Substitutions in a nanobody against an LprI family lysozyme inhibitor

The starting design was a nanobody (VHH) set against a helical face of a lysozyme inhibitor LprI family protein from Pseudomonadota. Every structure and binding effect described here was computed, not measured.

Target sequence, possibly a single domain: MKRLLWLLLMASSSSMALDCNNATTTLDMNECAAQEQQVVEARLNEVYRNVMKHLEGNEDHYPEVRAKLLEGQRAWIKFREADCEAQYILHQDGTMRNLVHIGCMQSHAEQRIKSLQAFIGSD

Starting nanobody: EVKLVESGGGLVQPGGSLRLSCAASGSIFRFYDIGWYRQTPGKQRDLVADIYSSGFLLYGDSVKGRFTISRDNTKNTVYLQMNSLKPEDTAVYYCYGEDRSSKEYWGQGTQVTVSS

Modelled complex:
């Protein structure tokens, strides 16, 4: 009796898992896009850190390279934010505006990852 | 009206730790970035750490993995965890934020002193 009641209480605490292979609502599609963008942003963070760590070597000019790369990364972040906000405003009357913004942010991050990897010659 | 209020500064021995807090009045999501600068007498303010609305993180060269920036969006607060403190870390630490209109916000600063 008490063990069956406990099992029924545990079975009644079901939660709906987000299924990004079958997202059909705007809310679920936005959440799935945001999760993917967050993964790409984390990879961008990691690539940037790895490039900066590579530039801690003994070359005399590496401190100046690191300073300019930091400056460039800050400018690039502002460029991306403005570019993607422009895309959002362009689509502000549509139901897809949040997906457009998220996709823009992710696309820029993917391109920046490739650009940053060129600093270390990752053939 | 947006205000940034720092707390957590103080005196600590070399090798010690401090945690700074920056509380924002209103939503922290109004900022492009929010973070920390520090200033020693006679010098310009230097970047310590910065966190962007996207989650991207930047650190100043001098804090090389010793400091960690984080945010708690439910409390509208940004934290700076400072470990392995050195006498060179002695400075006034300022919370800094830039909103979507490129307006800059500065806290009043909190003194951190690392005694040698």
């Amino acid at each position: 009796m008490k063990r069956l009641l406990w099992l029924l209480l545990m079975a009644s605490s079901s939660s709906m898992a987000l299924d990004c292979n079958n997202a059909t609502t705007t809310l679920d599609m936005n959440e799935c896009a945001a999760q993917e963008q967050q993964v790409v942003e984390a990879r961008l963070n990691e690539v940037y850190r790895n490039v900066m760590k590579h530039l801690e070597g003994n070359e005399d000019h590496y401190p100046e390279v690191r300073a300019k790369l930091l400056e460039g990364q800050r400018a690039w972040i502002k460029f991306r934010e403005a570019d993607c906000e422009a895309q959002y405003i362009l689509h502000q009357d549509g139901t897809m505006r949040n997906l457009v913004h998220i996709g823009c942010m992710q696309s820029h991050a993917e391109q920046r990852i490739k650009s940053l990897q060129a600093f270390i010659g990752s053939d | 009206e947006v205000k940034l209020v720092e707390s957590g500064g103080g005196l600590v021995q070399p090798g010690g730790s401090l945690r700074l807090s920056c509380a924002a009045s209103g939503s922290i999501f109004r900022f492009y970035d929010i973070g920390w600068y520090r200033q020693t007498p006679g010098k310009q303010r230097d970047l310590v750490a910065d966190i962007y609305s996207s989650g991207f993180l930047l650190y100043g060269d001098s804090v090389k993995g010793r400091f960690t920036i984080s945010r708690d969006n439910t409390k509208n607060t940004v934290y700076l965890q400072m470990n392995s403190l050195k006498p060179e870390d002695t400075a006034v630490y300022y919370c800094y934020g830039e909103d979507r209109s490129s307006k800059e916000y500065w806290g009043q600063g909190t003194q951190v002193t690392v005694s040698s």

Numbering is sequential along each chain rather than by an antibody scheme, and residues are the nanobody's unless assigned to the target.

CDR2 formed most of the interface. Phe56 nestled among target Leu44, Asn45, Tyr48, Gln73 and Ile77, with Leu58 and framework Leu47 covering target Leu70. Asp50, Tyr52 and framework Tyr37 converged on target Arg74. Farther out, Asp61, Glu98 and Arg100 formed salt bridges with target Arg66, Lys78 and Glu85, respectively.

1. Ser54→Asn and Leu58→Asp changed CDR2, where the serine hydrogen-bonded to target Glu41 and Arg80 and the leucine lay against target Tyr48, Leu70 and Arg74. The pair was predicted to strongly disfavor binding. No reliable pose emerged, plausibly because burying a carboxylate in a leucine's place is costly.

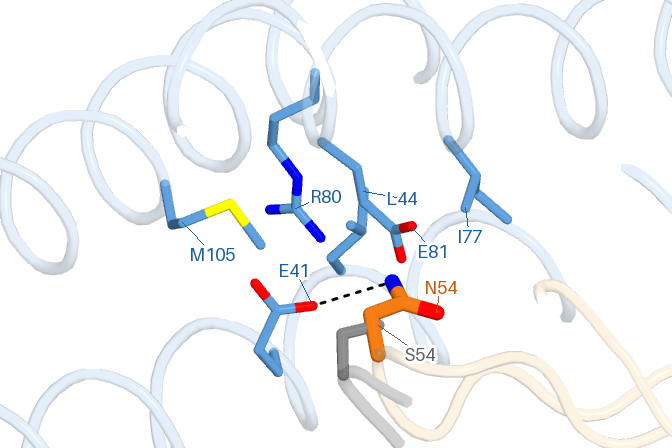
Ser54→Asn near target Glu41 and Arg80, with the old side chain gray, the new one orange and target residues blue. Throughout, dashed lines are the polar contacts of just the one model drawn; the discussion ignores those that don't recur across predictions.

2. Arg30→Ser and Tyr32→Leu changed CDR1. The arginine had no lasting contact, while the tyrosine rested on target Glu81. Against the starting design, predicted binding was stronger, and this variant became the current lead. Neither new residue held a contact, but Leu58 reached target Ile77, and Asp33 paired with target Lys78 while approaching the like-charged target Glu81. A small repositioning may explain the gain.

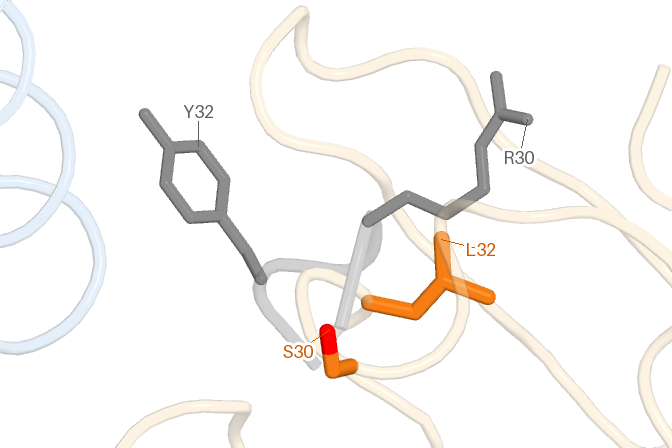
Tyr32→Leu and Arg30→Ser, with the earlier nanobody laid onto the new pose.

3. Asp50→Ile and Leu58→Gln replaced a salt bridge partner of target Arg74 and the leucine packed beside that arginine. Modelled engagement was greatly reduced relative to the current lead. The complex could not be placed with confidence, perhaps because charge pairing and nonpolar packing were disturbed together.

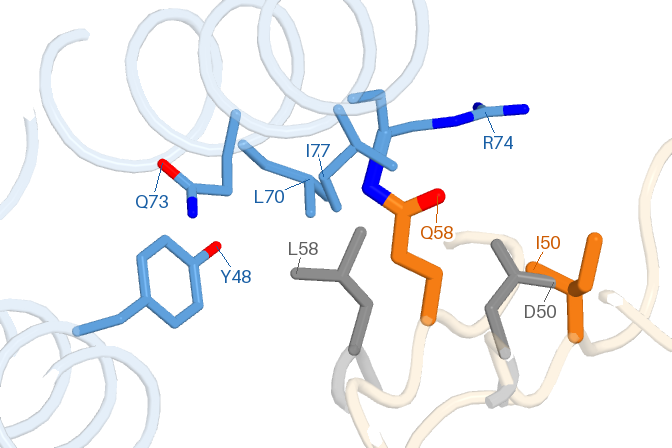
Leu58→Gln and Asp50→Ile near target Tyr48, Leu70 and Arg74.

4. Phe56→Asn and Leu58→Tyr altered two CDR2 side chains that shared target Tyr48, Gln73 and Ile77. The computed verdict was much reduced binding, with no dependable pose. Losing the ring at 56 and crowding position 58 could each have contributed.

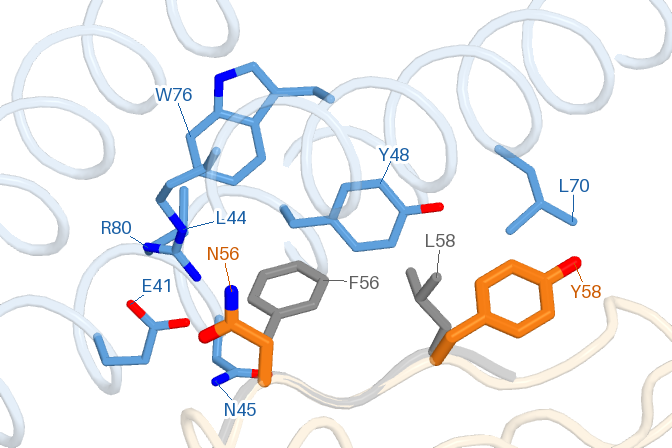
Phe56→Asn and Leu58→Tyr laid onto the earlier pose, near target Leu44, Tyr48 and Leu70.

5. Gly55→Lys and Leu58→Pro replaced a glycine whose backbone hydrogen-bonded to target Asn45 and the leucine over target Leu70. Of the current lead and this variant, the better predicted binder was the lead, by far. The variant's placement was uncertain. Proline lacks a backbone NH and may have distorted the CDR2 strand.

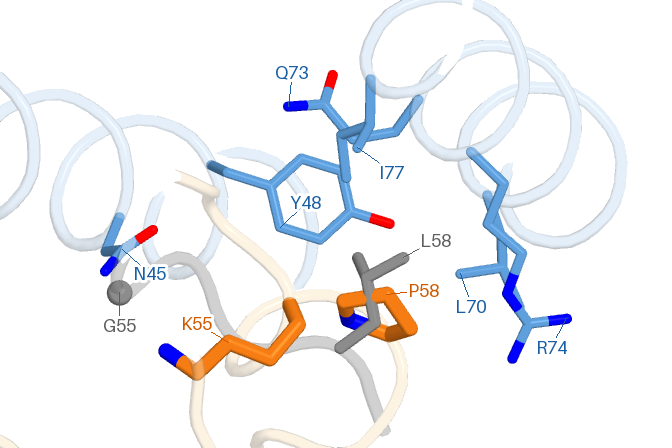
Leu58→Pro and Gly55→Lys near target Asn45, Tyr48 and Leu70.

6. Tyr52→Arg and Leu58→Pro changed two CDR2 residues touching target Ile77. Together they were predicted to disfavor binding heavily, and gave no credible complex. Besides the proline's likely strain, the new arginine may have been repelled by target Arg74 and Lys78.

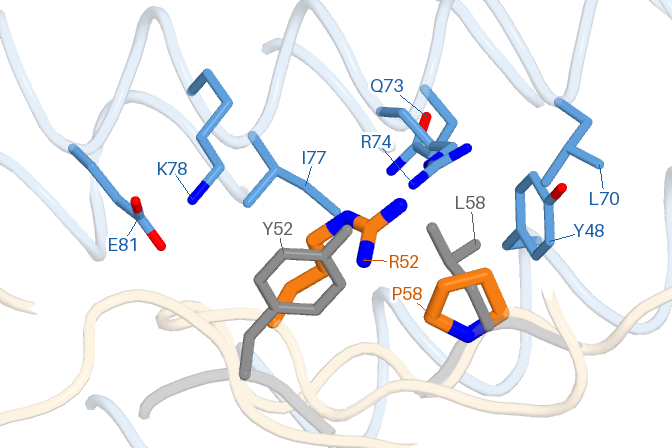
Tyr52→Arg and Leu58→Pro laid onto the earlier pose, near target Arg74, Ile77 and Lys78.

7. Ser54→Asn and Gly55→Ser altered the CDR2 turn, which hydrogen-bonded to target Glu41, Arg80 and Asn45. Compared with the current lead, computed binding was far weaker. No pose was secure enough to interpret, though the turn may have had little room for two larger residues.

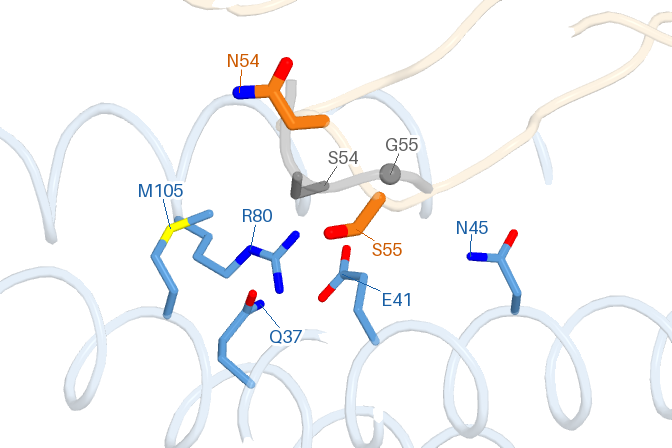
Ser54→Asn and Gly55→Ser laid onto the earlier pose, near target Glu41, Asn45 and Arg80.

8. Phe56→Tyr added a hydroxyl to the ring beside target Leu44 and Ile77, while Glu98→Asp shortened the CDR3 partner of target Lys78. Predicted engagement fell far below the current lead's, leaving no trustworthy pose. Either a poorly accommodated hydroxyl or an overstretched salt bridge could account for it.

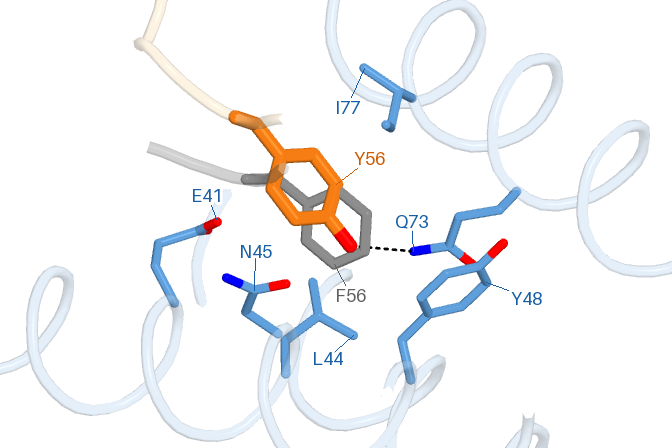
Phe56→Tyr among target Leu44, Asn45, Tyr48, Gln73 and Ile77.

9. Gly55→Phe and Phe56→Tyr enlarged neighbors that both contacted target Asn45. The modelled verdict was sharply reduced binding. The nanobody found no convincing position, and the extra bulk may have kept CDR2 from seating.

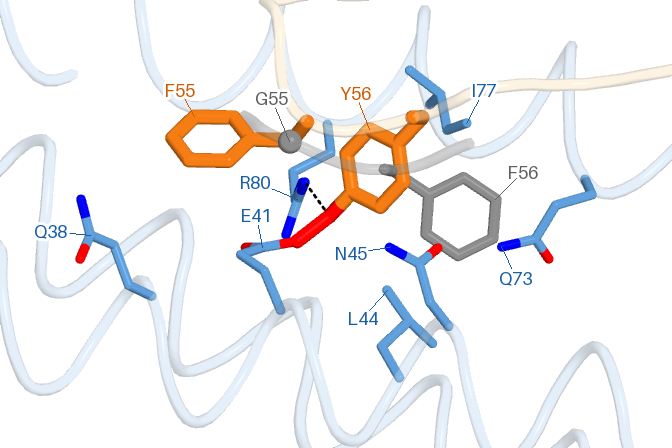
Phe56→Tyr and Gly55→Phe near target Glu41, Leu44 and Asn45.

10. Gly55→Asn changed the residue bonded through its backbone to target Asn45, and Leu58→Ile reshaped the side chain touching target Tyr48, Leu70, Gln73, Arg74 and Ile77. Between this variant and the current lead, the better predicted binder was the variant, so both substitutions were kept. Asn55 preserved the backbone bond, while Ile58 touched only target Leu70 and Arg74. Tyr52 regained its bond to target Arg74, and Leu32 and Arg100 met target Glu81, the arginine leaving target Glu85. Asp33 lost both its bridge to target Lys78 and its closeness to target Glu81. The benefit may have come from this wider readjustment.

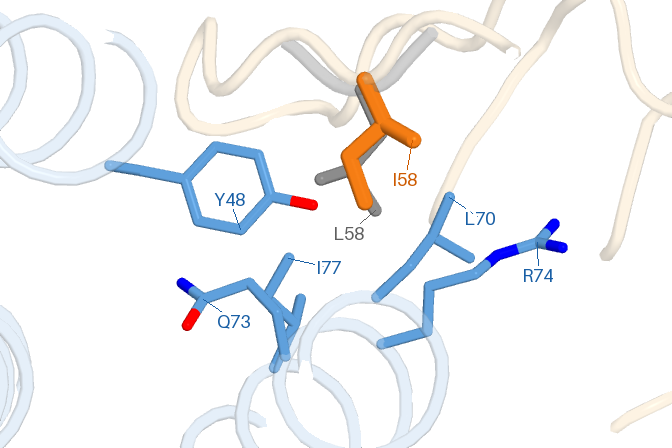
Leu58→Ile near target Tyr48, Leu70 and Arg74.

11. Tyr52→Val removed a ring contacting target Arg74 and Ile77, and Ser54→Tyr replaced the small residue at target Glu41. The combination was predicted to disfavor binding severely, with no reliable pose. Valine cannot supply tyrosine's hydrogen bond, and a ring at 54 probably crowded the turn.

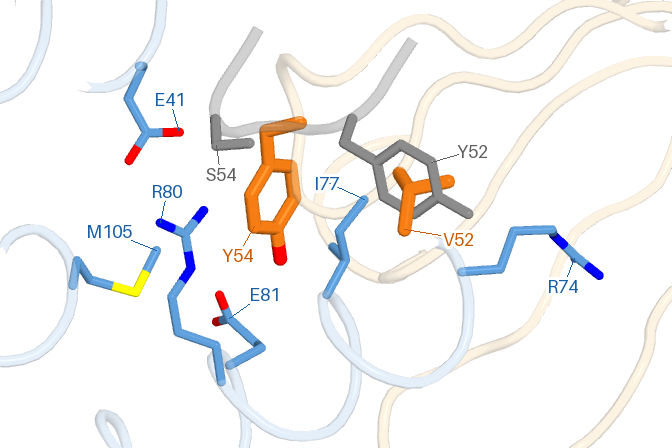
Tyr52→Val and Ser54→Tyr near target Glu41, Arg74 and Ile77.

12. Phe29→Ser changed a CDR1 residue with no persistent contact, and Asn55→Gly reverted the backbone partner of target Asn45. Against the current lead, predicted binding was stronger, and both were carried forward. Ser29 made no lasting contact either, and Gly55 only grazed target Asn45, so the contacts did not explain the gain.

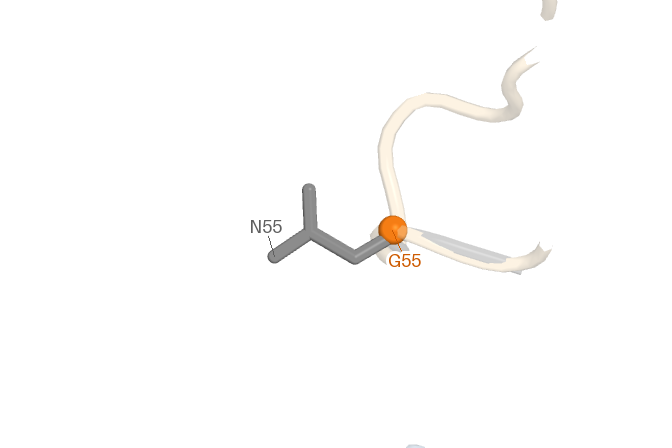
Asn55→Gly in the nanobody.

13. Ile58→Val trimmed the side chain on target Leu70 and Arg74, while Tyr59→Leu replaced a CDR2 residue that just brushed target Leu70. Computed engagement was much reduced relative to the current lead. Val58 held only target Leu70, Leu59 had no stable partner, Leu47 lost its packing, and Ser54 lost its hydrogen bond to target Glu41. Valine may have been too short to support this patch.

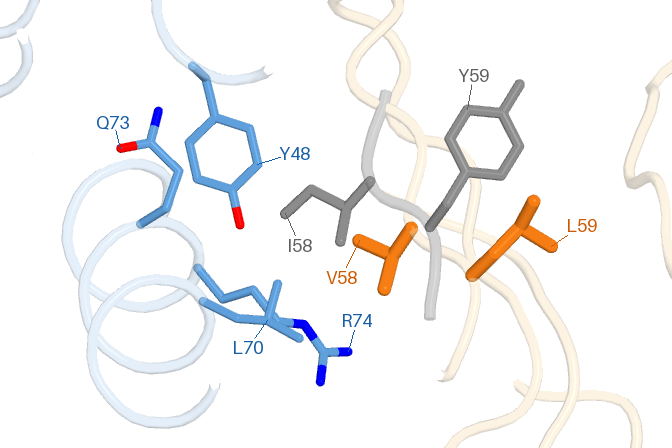
Ile58→Val and Tyr59→Leu near target Leu70 and Arg74.

14. Phe56→Tyr and Ile58→Leu changed the ring between target Leu44 and Ile77 and the residue covering target Leu70 and Arg74. The predicted verdict was greatly reduced binding. Tyr56 hydrogen-bonded to target Asn45 and Gln73 but left target Tyr48, which Leu58 picked up. Ser54 lost target Glu41, and Leu57 lost its backbone bond to target Asn45. Since earlier leads carried Leu58, suspicion falls on the hydroxyl, whose new bonds may have displaced the loop.

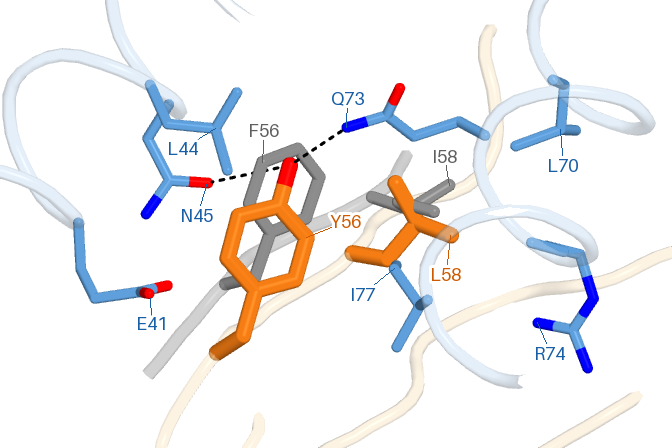
Phe56→Tyr and Ile58→Leu near target Asn45, Leu70 and Gln73.

15. Tyr52→Thr and Phe56→Val removed both CDR2 rings flanking target Ile77. Of the two designs, the current lead was by far the better predicted binder. The variant had no well-defined pose, probably because small branched residues could not fill the same space.

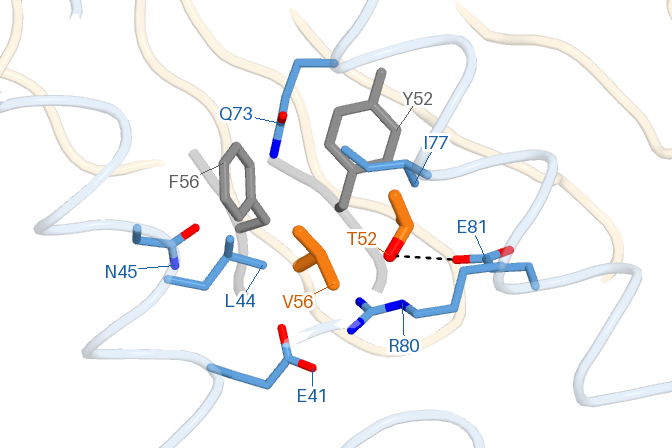
Phe56→Val and Tyr52→Thr near target Leu44, Gln73 and Ile77.

16. Ser29→Leu and Leu32→Tyr changed CDR1, where the serine had no regular partner and the leucine leaned on target Glu81. The pair was predicted to disfavor binding. Leu29 stayed unengaged, while Tyr32 touched target Ile77, Lys78 and Glu81 and hydrogen-bonded to that lysine's backbone. Leu47 lost target Arg74, hinting that contact at the edge came at the center's expense.

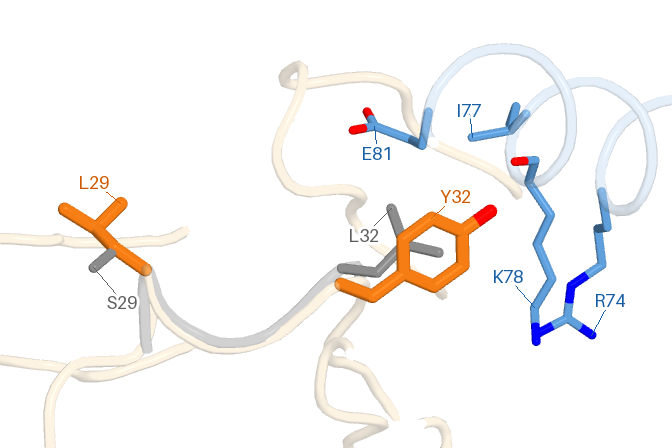
Leu32→Tyr and Ser29→Leu, with target Ile77, Lys78 and Glu81.

17. Phe56→Asn replaced the ring against target Leu44 and Tyr48, and Arg100→Lys changed the CDR3 salt bridge partner of target Glu81. Modelled engagement was reduced relative to the current lead. Asn56 kept target Ile77 and hydrogen-bonded to target Glu41 and Arg80, while Ser54 lost that glutamate and Lys100 hardly reached target Glu81. Gly55 bonded to target Asn45 and Ile58 spread onto target Tyr48 and Gln73, perhaps partly compensating for the missing ring.

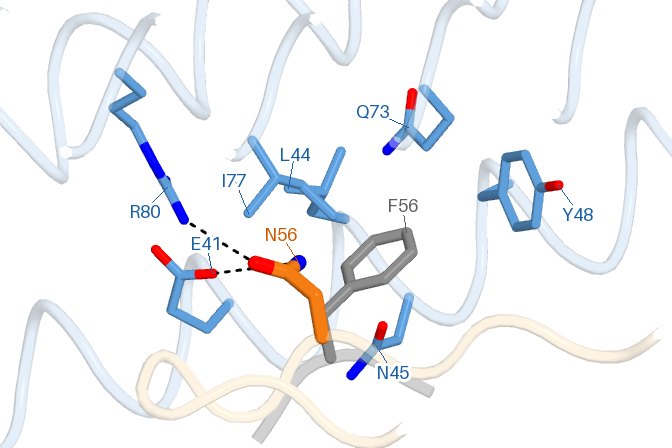
Phe56→Asn near target Glu41, Ile77 and Arg80.

18. Phe56→Val shrank the same ring position, and Leu57→Ile changed the neighbor whose backbone bonded to target Asn45. Next to the current lead, predicted binding was far weaker. Ile57 kept that bond, but Val56 reached only target Ile77. Ser54 traded target Glu41 for target Arg80, and Asp33 lost a salt bridge to target Arg74. New contacts from Gly55 to target Asn45 and Ile58 to target Tyr48 apparently could not replace the aromatic packing.

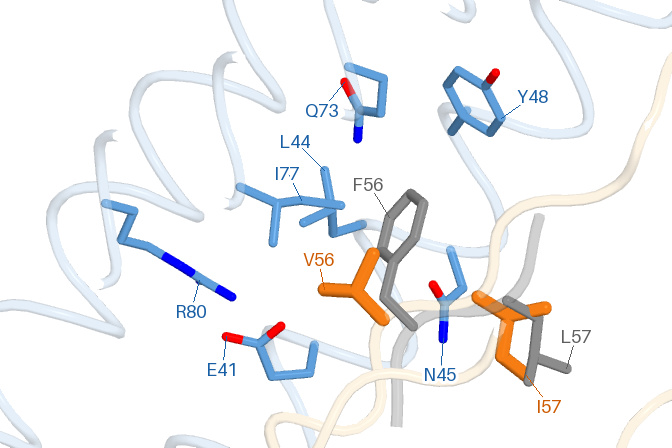
Phe56→Val and Leu57→Ile near target Leu44, Asn45 and Ile77.

The best design came from step 12 and differed from the start by Phe29→Ser, Arg30→Ser, Tyr32→Leu and Leu58→Ile. It was predicted to bind far better than the start, with a confidently modelled interface.

Its sequence: EVKLVESGGGLVQPGGSLRLSCAASGSISSFLDIGWYRQTPGKQRDLVADIYSSGFLIYGDSVKGRFTISRDNTKNTVYLQMNSLKPEDTAVYYCYGEDRSSKEYWGQGTQVTVSS

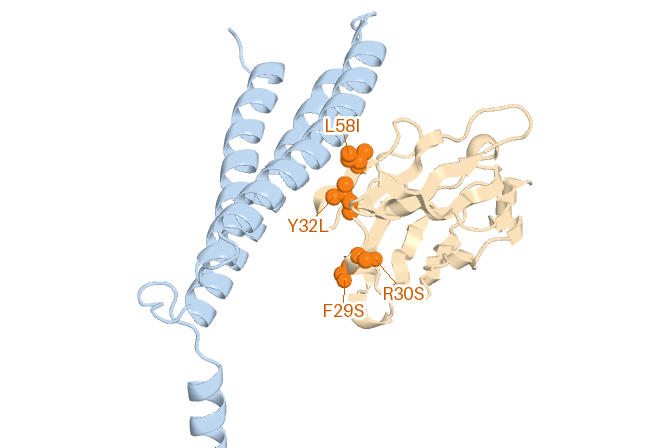
The whole final complex, with the target pale blue, the nanobody pale orange and side chains that differ from the start as orange spheres.

The predictions favor a nonpolar CDR2 core: phenylalanine at 56 against target Leu44, Tyr48 and Ile77, and isoleucine at 58 (leucine was also tolerated) joining Leu47 over target Leu70 and Arg74. Around it, the favored design surrounded target Arg74 with Asp33, Asp50, Tyr37 and Tyr52, kept a small Ser54 at target Glu41, and offered Leu57's backbone to target Asn45. At the rim, Asp61, Lys64, Glu98 and Arg100 complemented target Arg66, Glu56, Lys78 and Glu81, respectively. Smaller CDR1 residues at 29, 30 and 32 were favored, and position 55 accepted glycine or asparagine.

Because substitutions came in pairs, individual preferences remain inferences. With that caveat, the predictions argue against replacing Phe56, even with tyrosine, against polar, shorter or proline residues at 58, and against enlarging Ser54 or giving up Asp50 or Tyr52. They also caution against adding contacts that unsettle the existing core.